# Substitutions in a nanobody against a bacterial PIN domain

An arginine stands out from the last helix of the target, a bacterial PIN domain-containing protein, at a site made of two helical stretches and a few loop residues. The binder is a 112-residue nanobody. All structures here are computer models, and every effect on binding is predicted from them rather than measured.

Target sequence: MRVFLDANILFSAAKSDGAVRAMLQLLVDRGHDCRADAYVVAEARRNLTAKGPEALDVLNTLLADLQIAAATPAAEQSGDLDWLPEKDRPVLAAAIRLACEVLVTGDRTHFGPGYGQTFGGVTIHSPRSLVEQLLA

Starting nanobody: EVQLVESGGGLVQAGGSLRLSCVASGITIEYRAMAWYRQPPGNERDWVATILFDIGQYADSVKGRFTVSRDNAKNTLYLQMNSLEPEDTATYYCWDDRSNIWGQGTLVTVSS

Co-folded model of the target and the binder:
């Protein structure tokens, strides 16, 4: 399964030994293709620099197990994105461009309306709903 | 250092029930992916159940009879085994995905 990781997934996995880190490790250990791009990585680095700089080394370790792509150019951001705030549109656009099957995100406020729905071949999951599918 | 210690194994008649415990130290199990495996006599170690969050996944041979759970206050993983069959006879091991550490095992014998 090809899974795109939103910035808050990278942040949570790096910041604490919690359920999001456990989910990511299980995905990697079961041979799933975990992807991110420069856009979400930069956001995760900014947030860790501000809120938990001690976890930046953990983030770098986690990134070594991922496929990291360049950010999606604005001209290539297409699809049904208007339901998202402008800052979140690059995240879904990247998942679509990278041919991911899943976008996993903890952002219930902005991505929550899209949970369980498919956009350009990409189904949006919360960490919990992705684990429900992984363990089904 | 991570340490996992299984207990609760023993001899039980077919149709009976047993609850296995796995006490963890050196980790907090609350948000970990953990699993139960079993090794029947003379055979390879087989997967039994996995837990992450409060979501359990089960091998087909144990679905509906076994339940994996945990008590976070006691840092203990459980395997509730109901409707036991002679084929369930094995040494049962708990396992932590993060550390790839195994317990020493607890023997379950199901007599007919």
């Amino acid at each position: 399964m090809r899974v795109f990781l939103d910035a808050n997934i990278l942040f949570s996995a790096a910041k604490s030994d919690g359920a999001v880190r456990a989910m990511l490790q299980l995905l990697v250990d079961r041979g799933h293709d975990c992807r991110a791009d420069a856009y979400v990585v930069a956001e995760a680095r900014r947030n860790l620099t501000a809120k938990g700089p001690e976890a930046l080394d953990v983030l770098n370790t986690l990134l070594a197990d991922l496929q990291i792509a360049a950010a999606t150019p604005a001209a290539e951001q297409s699809g049904d994105l208007d339901w998202l705030p402008e800052k979140d549109r690059p995240v879904l656009a990247a998942a679509i461009r990278l041919a991911c099957e899943v976008l996993v995100t903890g952002d219930r406020t902005h991505f929550g309306p899209g949970y369980g729905q498919t956009f350009g071949g990409v189904t949006i999951h919360s960490p919990r709903s992705l684990v429900e599918q992984l363990l089904a | 250092e991570v340490q996992l210690v299984e207990s609760g194994g023993g001899l039980v008649q077919a149709g009976g029930s047993l609850r296995l415990s796995c006490v963890a130290s050196g980790i907090t199990i609350e948000y970990r992916a953990m699993a139960w495996y079993r090794q029947p006599p003379g055979n390879e170690r087989d997967w039994v159940a996995t837990i992450l969050f409060d979501i359990g996944q089960y091998a087909d041979s144990v679905k509906g009879r076994f339940t994996v759970s945990r008590d976070n206050a006691k840092n203990t993983l459980y395997l509730q085994m109901n409707s036991l069959e002679p084929e369930d006879t094995a040494t049962y091991y708990c396992w932590d995905d993060r550390s790839n550490i195994w317990g020493q095992g607890t023997l379950v014998t199901v007599s007919s």

Residues are numbered sequentially along each chain, not by an antibody scheme. Each design is made from the running best and compared with it, beginning with the starting nanobody.

1. In the binder's CDR2, Gln57 hydrogen-bonds to the target's Arg30 and rests against its Leu135. What does glutamine 57 to arginine do to complex formation? Complex formation is predicted to be strongly disfavoured. The model finds no reliable placement for the variant, so there are no new contacts to read. A likely reason is that a neutral hydrogen-bonding partner for Arg30 has become a longer side chain that repels it.

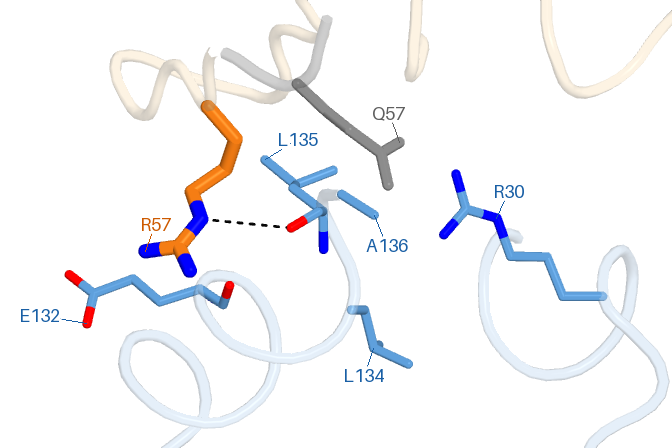
Glutamine 57 to arginine near the target's Arg30 and Leu135, with the old side chain in gray, the new one in orange and target residues in blue. Each close-up shows one of several predicted models, with close polar atoms joined by dashes; the text follows the consensus of the predictions, so the two can differ.

2. The binder's Asp97, in CDR3, lies close to a like charge, the target's Asp29. Does aspartate 97 to lysine leave binding unchanged? No, predicted binding drops sharply, and the complex cannot be modelled with confidence. Reversing the charge might seem an easy way to relieve repulsion, and the starting contacts do not explain the loss. One possibility is that the target's neighbouring Arg30 makes a positive charge unwelcome.

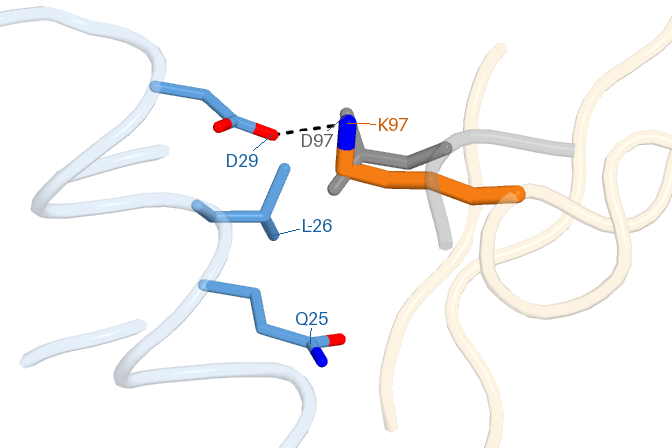
Aspartate 97 to lysine beside the target's Gln25, Leu26 and Asp29.

3. In CDR2, Asp54 forms a salt bridge with the target's Arg128, while Ile55 lies against its Arg128, Val131, Glu132 and Leu135. Do aspartate 54 to leucine and isoleucine 55 to leucine together help or hurt? They are predicted to hurt badly, leaving no dependable binding arrangement. Leucine cannot keep the salt bridge, and it branches differently from isoleucine, but this pair cannot show how much each change matters.

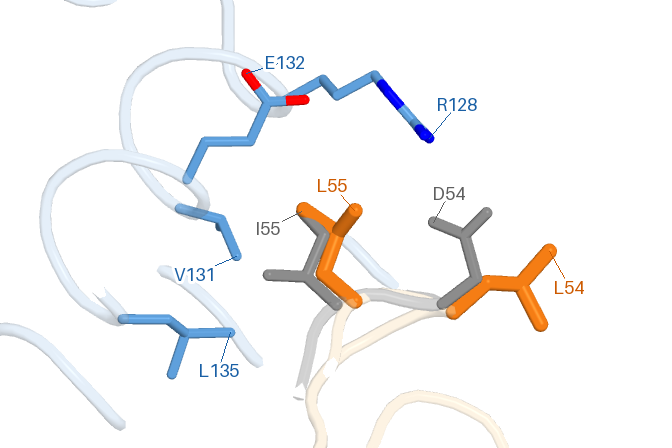
Aspartate 54 to leucine and isoleucine 55 to leucine by the target's Arg128, Val131, Glu132 and Leu135.

4. Tyr31 in CDR1 touches the target's Gly18 and Ala19, and Phe53 in CDR2 touches its Ala19, Pro127, Arg128 and Val131. Is a variant with tyrosine 31 to phenylalanine and phenylalanine 53 to leucine worse at binding than the running best? Yes, it is predicted to be much worse, and its position on the target is uncertain. One substitution removes a hydroxyl and the other an aromatic ring. Either or both could be responsible.

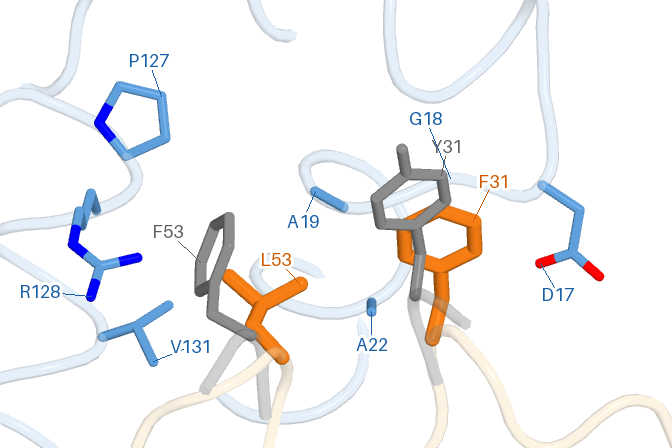
Tyrosine 31 to phenylalanine and phenylalanine 53 to leucine near the target's Gly18, Ala19, Pro127 and Val131.

5. The binder's Tyr31 leans on Gly18 and Ala19, where a target loop enters a helix. What is the verdict on tyrosine 31 to lysine: tighter, looser or the same? Tighter, by prediction, and this becomes the running best. Lys31 lies against the target's Asp17 and forms a salt bridge with it, and the nanobody shifts. Its Trp47 gains contact with the target's Ala136, and its Thr50 and Leu52 with Leu135. In exchange, the binder's Arg32 gives up its own bridge to Asp17, and Phe53 leaves the target's Pro127 and Arg128. The gain probably reflects both the new charge pair and the fuller covering of Leu135.

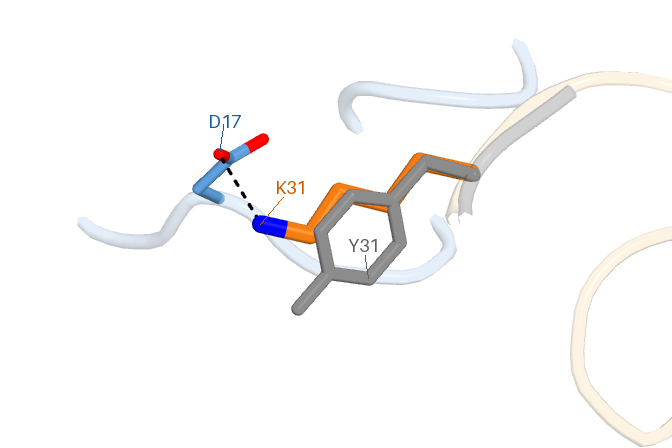
Tyrosine 31 to lysine beside the target's Asp17.

6. Lys31 now pairs with the target's Asp17, and Leu52 in CDR2 contacts its Ala22, Val131 and Leu135. Are lysine 31 to phenylalanine and leucine 52 to glycine a gain, a loss or a wash? A large predicted loss, with no trustworthy model of the complex. The pair removes both a charge and a hydrophobic side chain that spans the two target helices, so the cost cannot be assigned to either alone.

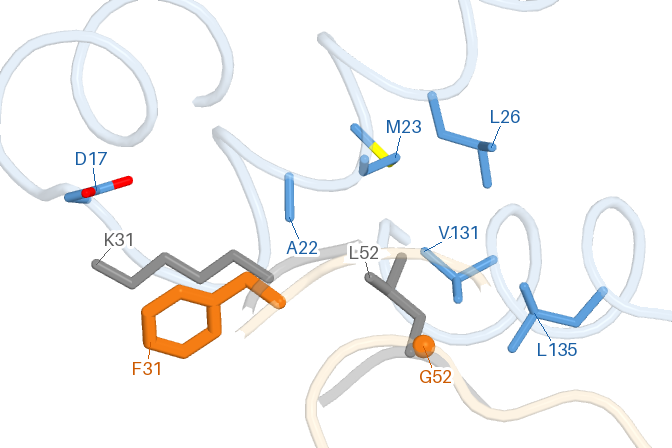
Lysine 31 to phenylalanine and leucine 52 to glycine with the target's Asp17, Ala22, Val131 and Leu135.

7. In the shifted pose, Arg98 of CDR3 lies against the target's Asp29 and forms a salt bridge with it. How does arginine 98 to leucine affect complex formation? Complex formation is predicted to be strongly disfavoured. Leu98 still touches Asp29 but cannot pair with its charge. Since the contact survives while the bridge goes, the charge is probably what makes this position useful.

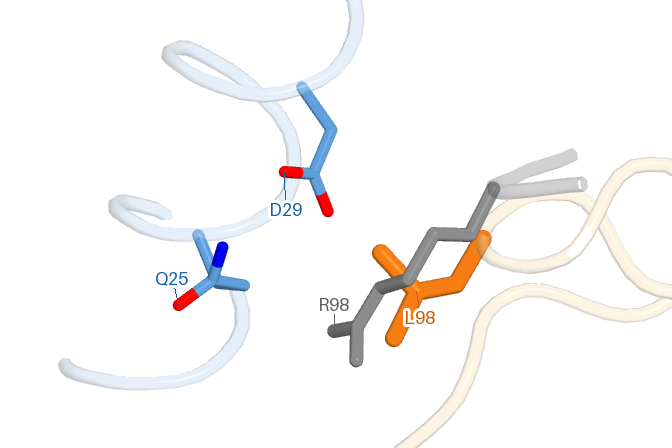
Arginine 98 to leucine next to the target's Gln25 and Asp29.

8. The binder's Phe53 now covers the target's Gly18, Ala19 and Ala22. Does phenylalanine 53 to methionine leave binding unchanged? Yes, predicted binding is about the same, and the running best keeps phenylalanine. Met53 reaches the same residues. Glycine and alanine offer a low, nonpolar surface, which a flexible chain can apparently cover as well as a ring.

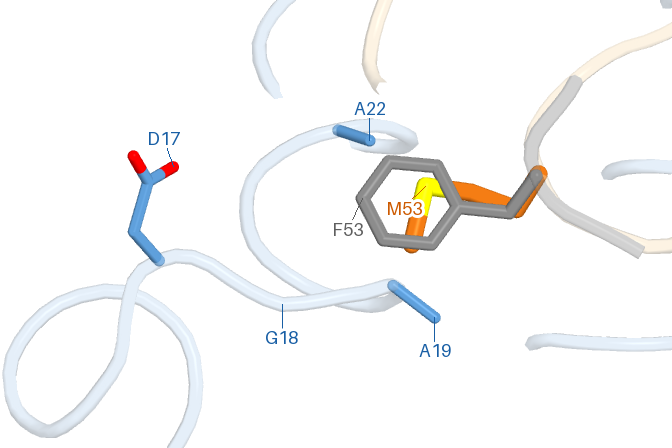
Phenylalanine 53 to methionine over the target's Gly18, Ala19 and Ala22.

9. With the binder's Phe53 still on that patch, does phenylalanine 53 to leucine help or hurt? Neither, according to the prediction, so the running best stands. Leu53 keeps the target's Ala19 and Ala22 and lets go of Gly18 at no clear cost. The position seems to accept several sizeable hydrophobic residues. Design 4 included this substitution too, but with a second change and in the original background, so the results need not conflict.

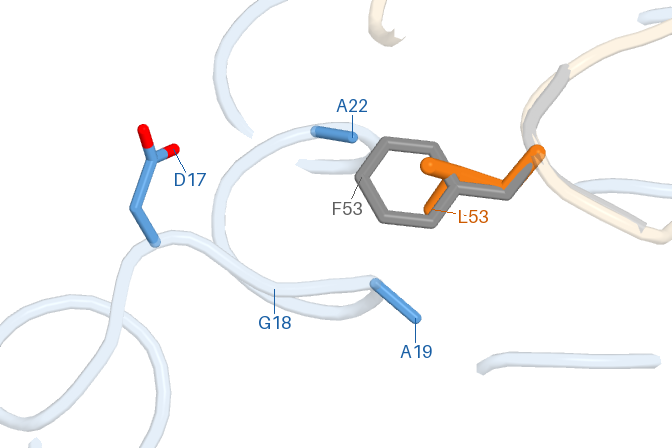
Phenylalanine 53 to leucine over the target's Gly18, Ala19 and Ala22.

10. The binder's Ile55 sits along the target's last helix, against Arg128, Val131, Glu132 and Leu135. Is the isoleucine 55 to leucine variant worse at binding than the running best? Yes, it is predicted to be worse. Leu55 keeps only Val131 and Leu135, and the binder's neighbouring Asp54 loses its bridge to Arg128. The two side chains are isomers, so shape is the likely cause: isoleucine branches nearer the backbone, which may both fit the helix and help position Asp54.

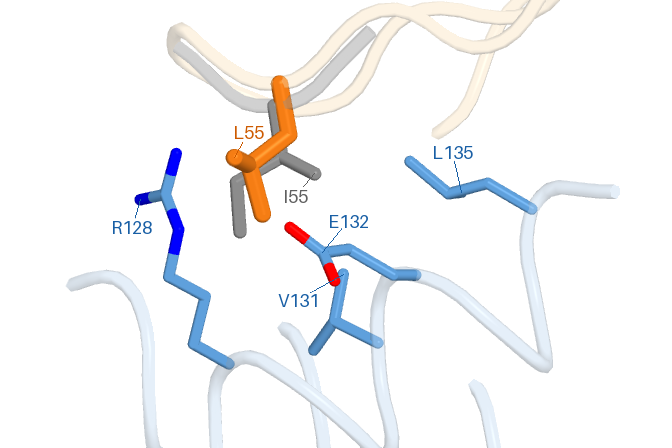
Isoleucine 55 to leucine against the target's Arg128, Val131, Glu132 and Leu135.

11. The binder's Asp54 pairs with the target's Arg128. Does aspartate 54 to leucine, on its own, make binding tighter, looser or the same? Looser, in the model. Leu54 makes no consistent contact with the target, so the salt bridge appears to be lost with nothing in return. Each half of design 3 has now proved unfavourable separately, in the Lys31 background.

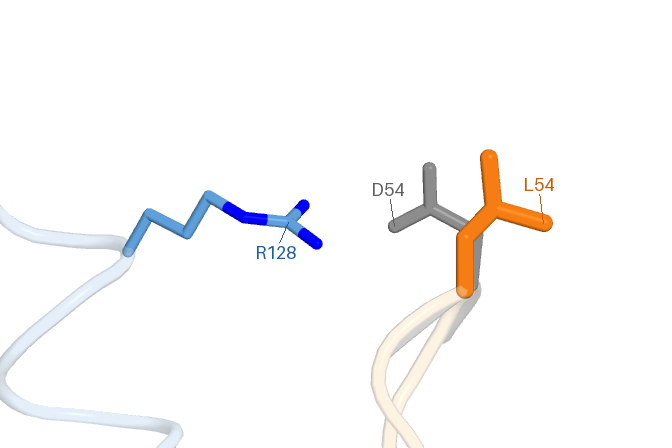
Aspartate 54 to leucine near the target's Arg128.

12. Since the pose shifted, the binder's Asp97 has formed a salt bridge with the target's Arg30. Is aspartate 97 to glutamate a gain, a loss or a wash? A predicted gain, and Glu97 joins Lys31 in the running best. The bridge remains, and the binder's Gln57 adds a hydrogen bond to the backbone of the target's Glu132. The extra methylene may let the acid reach Arg30 more comfortably, allowing CDR2 to settle against the other helix.

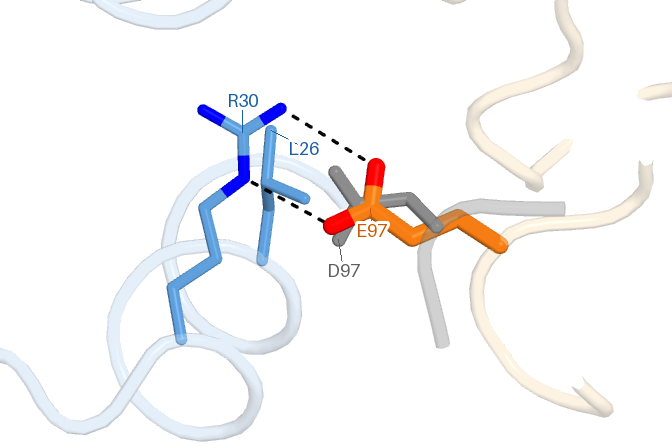
Aspartate 97 to glutamate beside the target's Leu26 and Arg30.

13. The binder's Lys31 bridges to the target's Asp17, and Ile55 lies on its Arg128, Val131, Glu132 and Leu135. What do lysine 31 to histidine and isoleucine 55 to valine do to complex formation? It is predicted to be strongly disfavoured. His31 moves onto Gly18 and Ala19, with a backbone-to-backbone hydrogen bond to Ala19, and Val55 keeps only Glu132 and Leu135. The pose shifts partway back toward the start: the binder's Arg32 regains Asp17, its Leu52 trades Leu135 for Met23, and its Phe53 trades Gly18 and Ala22 for Pro127. The lost lysine and the shorter side chain at 55 could both contribute.

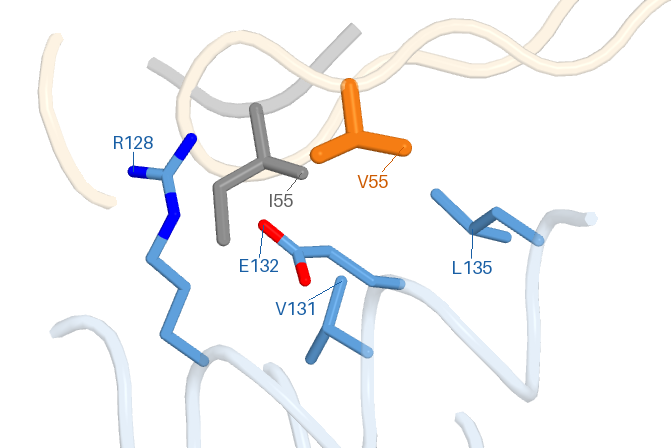
Isoleucine 55 to valine against the target's Arg128, Val131, Glu132 and Leu135.

14. Ala33 in CDR1 only grazes the target's Leu26, while Phe53 covers its Gly18, Ala19 and Ala22. Do alanine 33 to proline and phenylalanine 53 to methionine leave binding unchanged? No, predicted binding goes up, and both enter the running best. Pro33 sits against Leu26, the binder's Leu52 now reaches Leu26 too, and Met53 keeps the contacts of the ring it replaces. Methionine alone was neutral in design 8, so proline is the likelier source, perhaps by filling the space beside Leu26. Proline is not tested alone, however.

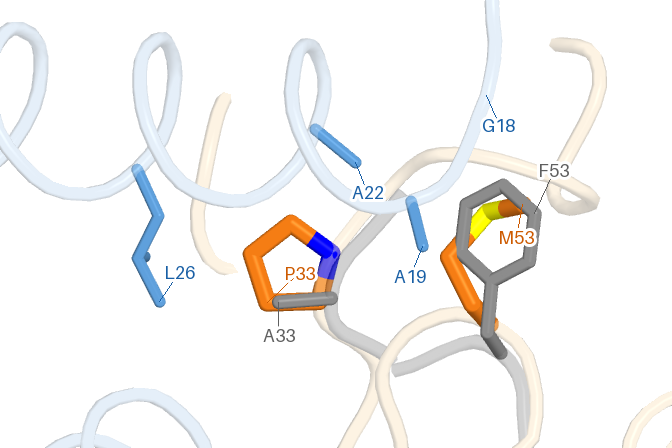
Alanine 33 to proline and phenylalanine 53 to methionine with the target's Gly18, Ala19, Ala22 and Leu26.

15. The binder's Lys31 now touches the target's Asp17, pairs with its charge and hydrogen-bonds to its backbone. Does lysine 31 to glycine help or hurt? It is predicted to hurt greatly, and the model no longer settles on a credible complex. Glycine has no side chain to reach Asp17 and may also loosen CDR1. This single substitution supports the idea that the lysine anchors the pose.

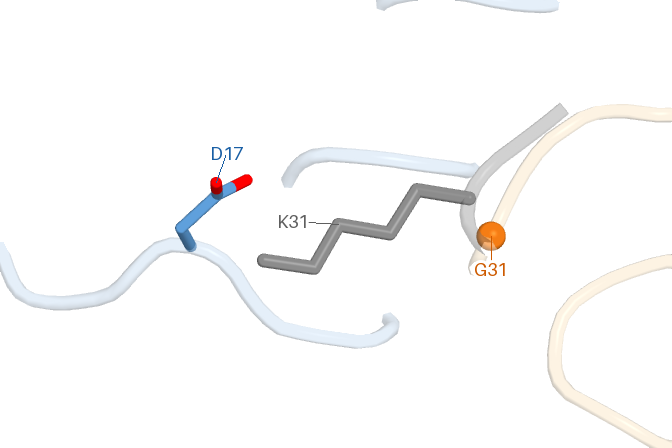
Lysine 31 to glycine beside the target's Asp17.

16. The binder's Asp54 still bridges to the target's Arg128. Is the aspartate 54 to alanine variant worse at binding than the running best? Yes, far worse by prediction, with no reliable docked structure. Alanine is too small for crowding to be a likely cause. Taken with leucine in design 11, this points to the missing carboxylate.

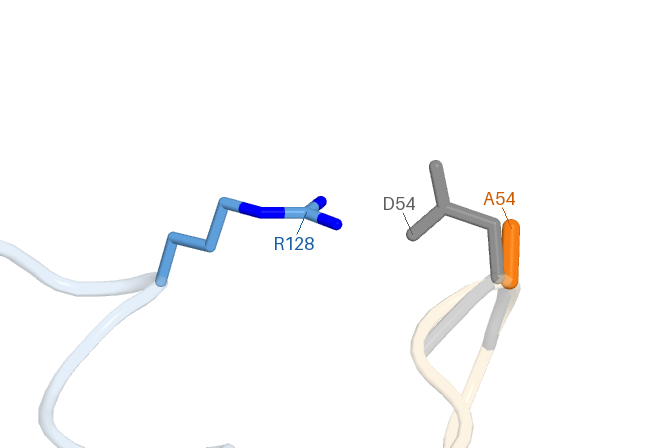
Aspartate 54 to alanine near the target's Arg128.

17. The binder's Lys31 and Asp54 pair with the target's Asp17 and Arg128, respectively. Do lysine 31 to histidine and aspartate 54 to tyrosine give tighter, looser or the same binding? Much looser, the model predicts, and it cannot place the nanobody with confidence. Histidine is short and mostly neutral, and tyrosine is uncharged, so both salt bridges are probably lost. Their separate shares are unknown.

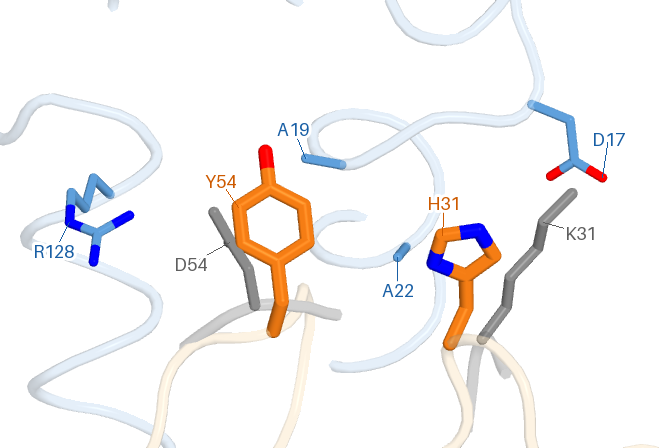
Lysine 31 to histidine and aspartate 54 to tyrosine with the target's Asp17, Ala19, Ala22 and Arg128.

18. In a binder that now carries Pro33, Met53 and Glu97, Ile55 still contacts the target's Arg128, Val131, Glu132 and Leu135. Is isoleucine 55 to leucine a gain, a loss or a wash here? A large predicted loss. This time Leu55 keeps Arg128 and Val131 and loses the other two, and the binder's Asp54 again parts from Arg128. Leucine seems unable to span the patch in either background, though the contacts do not explain why the cost is greater here.

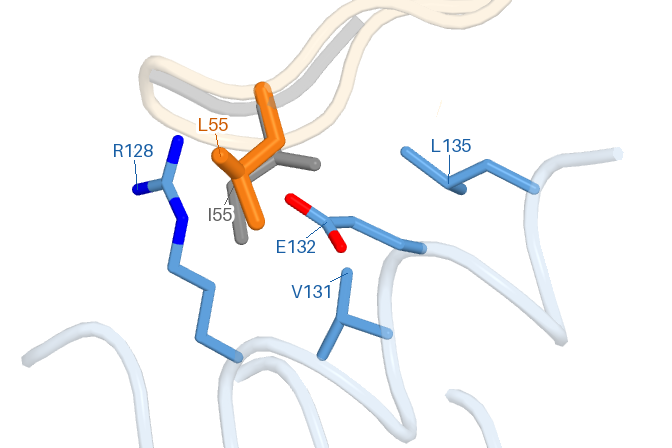
Isoleucine 55 to leucine along the target's Arg128, Val131, Glu132 and Leu135.

The best design overall is design 14. It carries tyrosine 31 to lysine, alanine 33 to proline, phenylalanine 53 to methionine and aspartate 97 to glutamate. Its interface is modelled with confidence, and it is predicted to bind far better than the starting nanobody.

Final nanobody: EVQLVESGGGLVQAGGSLRLSCVASGITIEKRPMAWYRQPPGNERDWVATILMDIGQYADSVKGRFTVSRDNAKNTLYLQMNSLEPEDTATYYCWDERSNIWGQGTLVTVSS

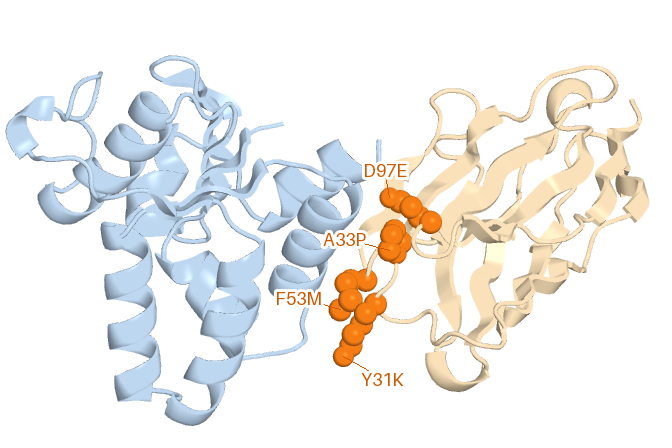
The whole final complex, with the target in pale blue, the binder in pale orange and the side chains that differ from the start as orange spheres.

For this target, the predictions favour a hydrophobic centre bordered by matched charges. The binder does best with lysine at 31 for the target's Asp17, aspartate at 54 for Arg128, an acid at 97 (preferably glutamate) for Arg30, and arginine at 98 for Asp29.

In the centre, the models favour isoleucine at 55 along the target's last helix and, less certainly, proline at 33 against its Leu26. The binder's Leu52 spans both helices, while its Trp47, Thr50 and Gln57 cover the target's Leu135 and Ala136, although these positions are tested little or not at all. Position 53 is the tolerant one, with phenylalanine, methionine and leucine about equal over the target's Ala19 and Ala22.

The predictions argue against uncharged replacements for Lys31, Asp54 or Arg98, against a positive charge at 57 or 97 (both tried in the starting pose), and against treating leucine as interchangeable with isoleucine at 55.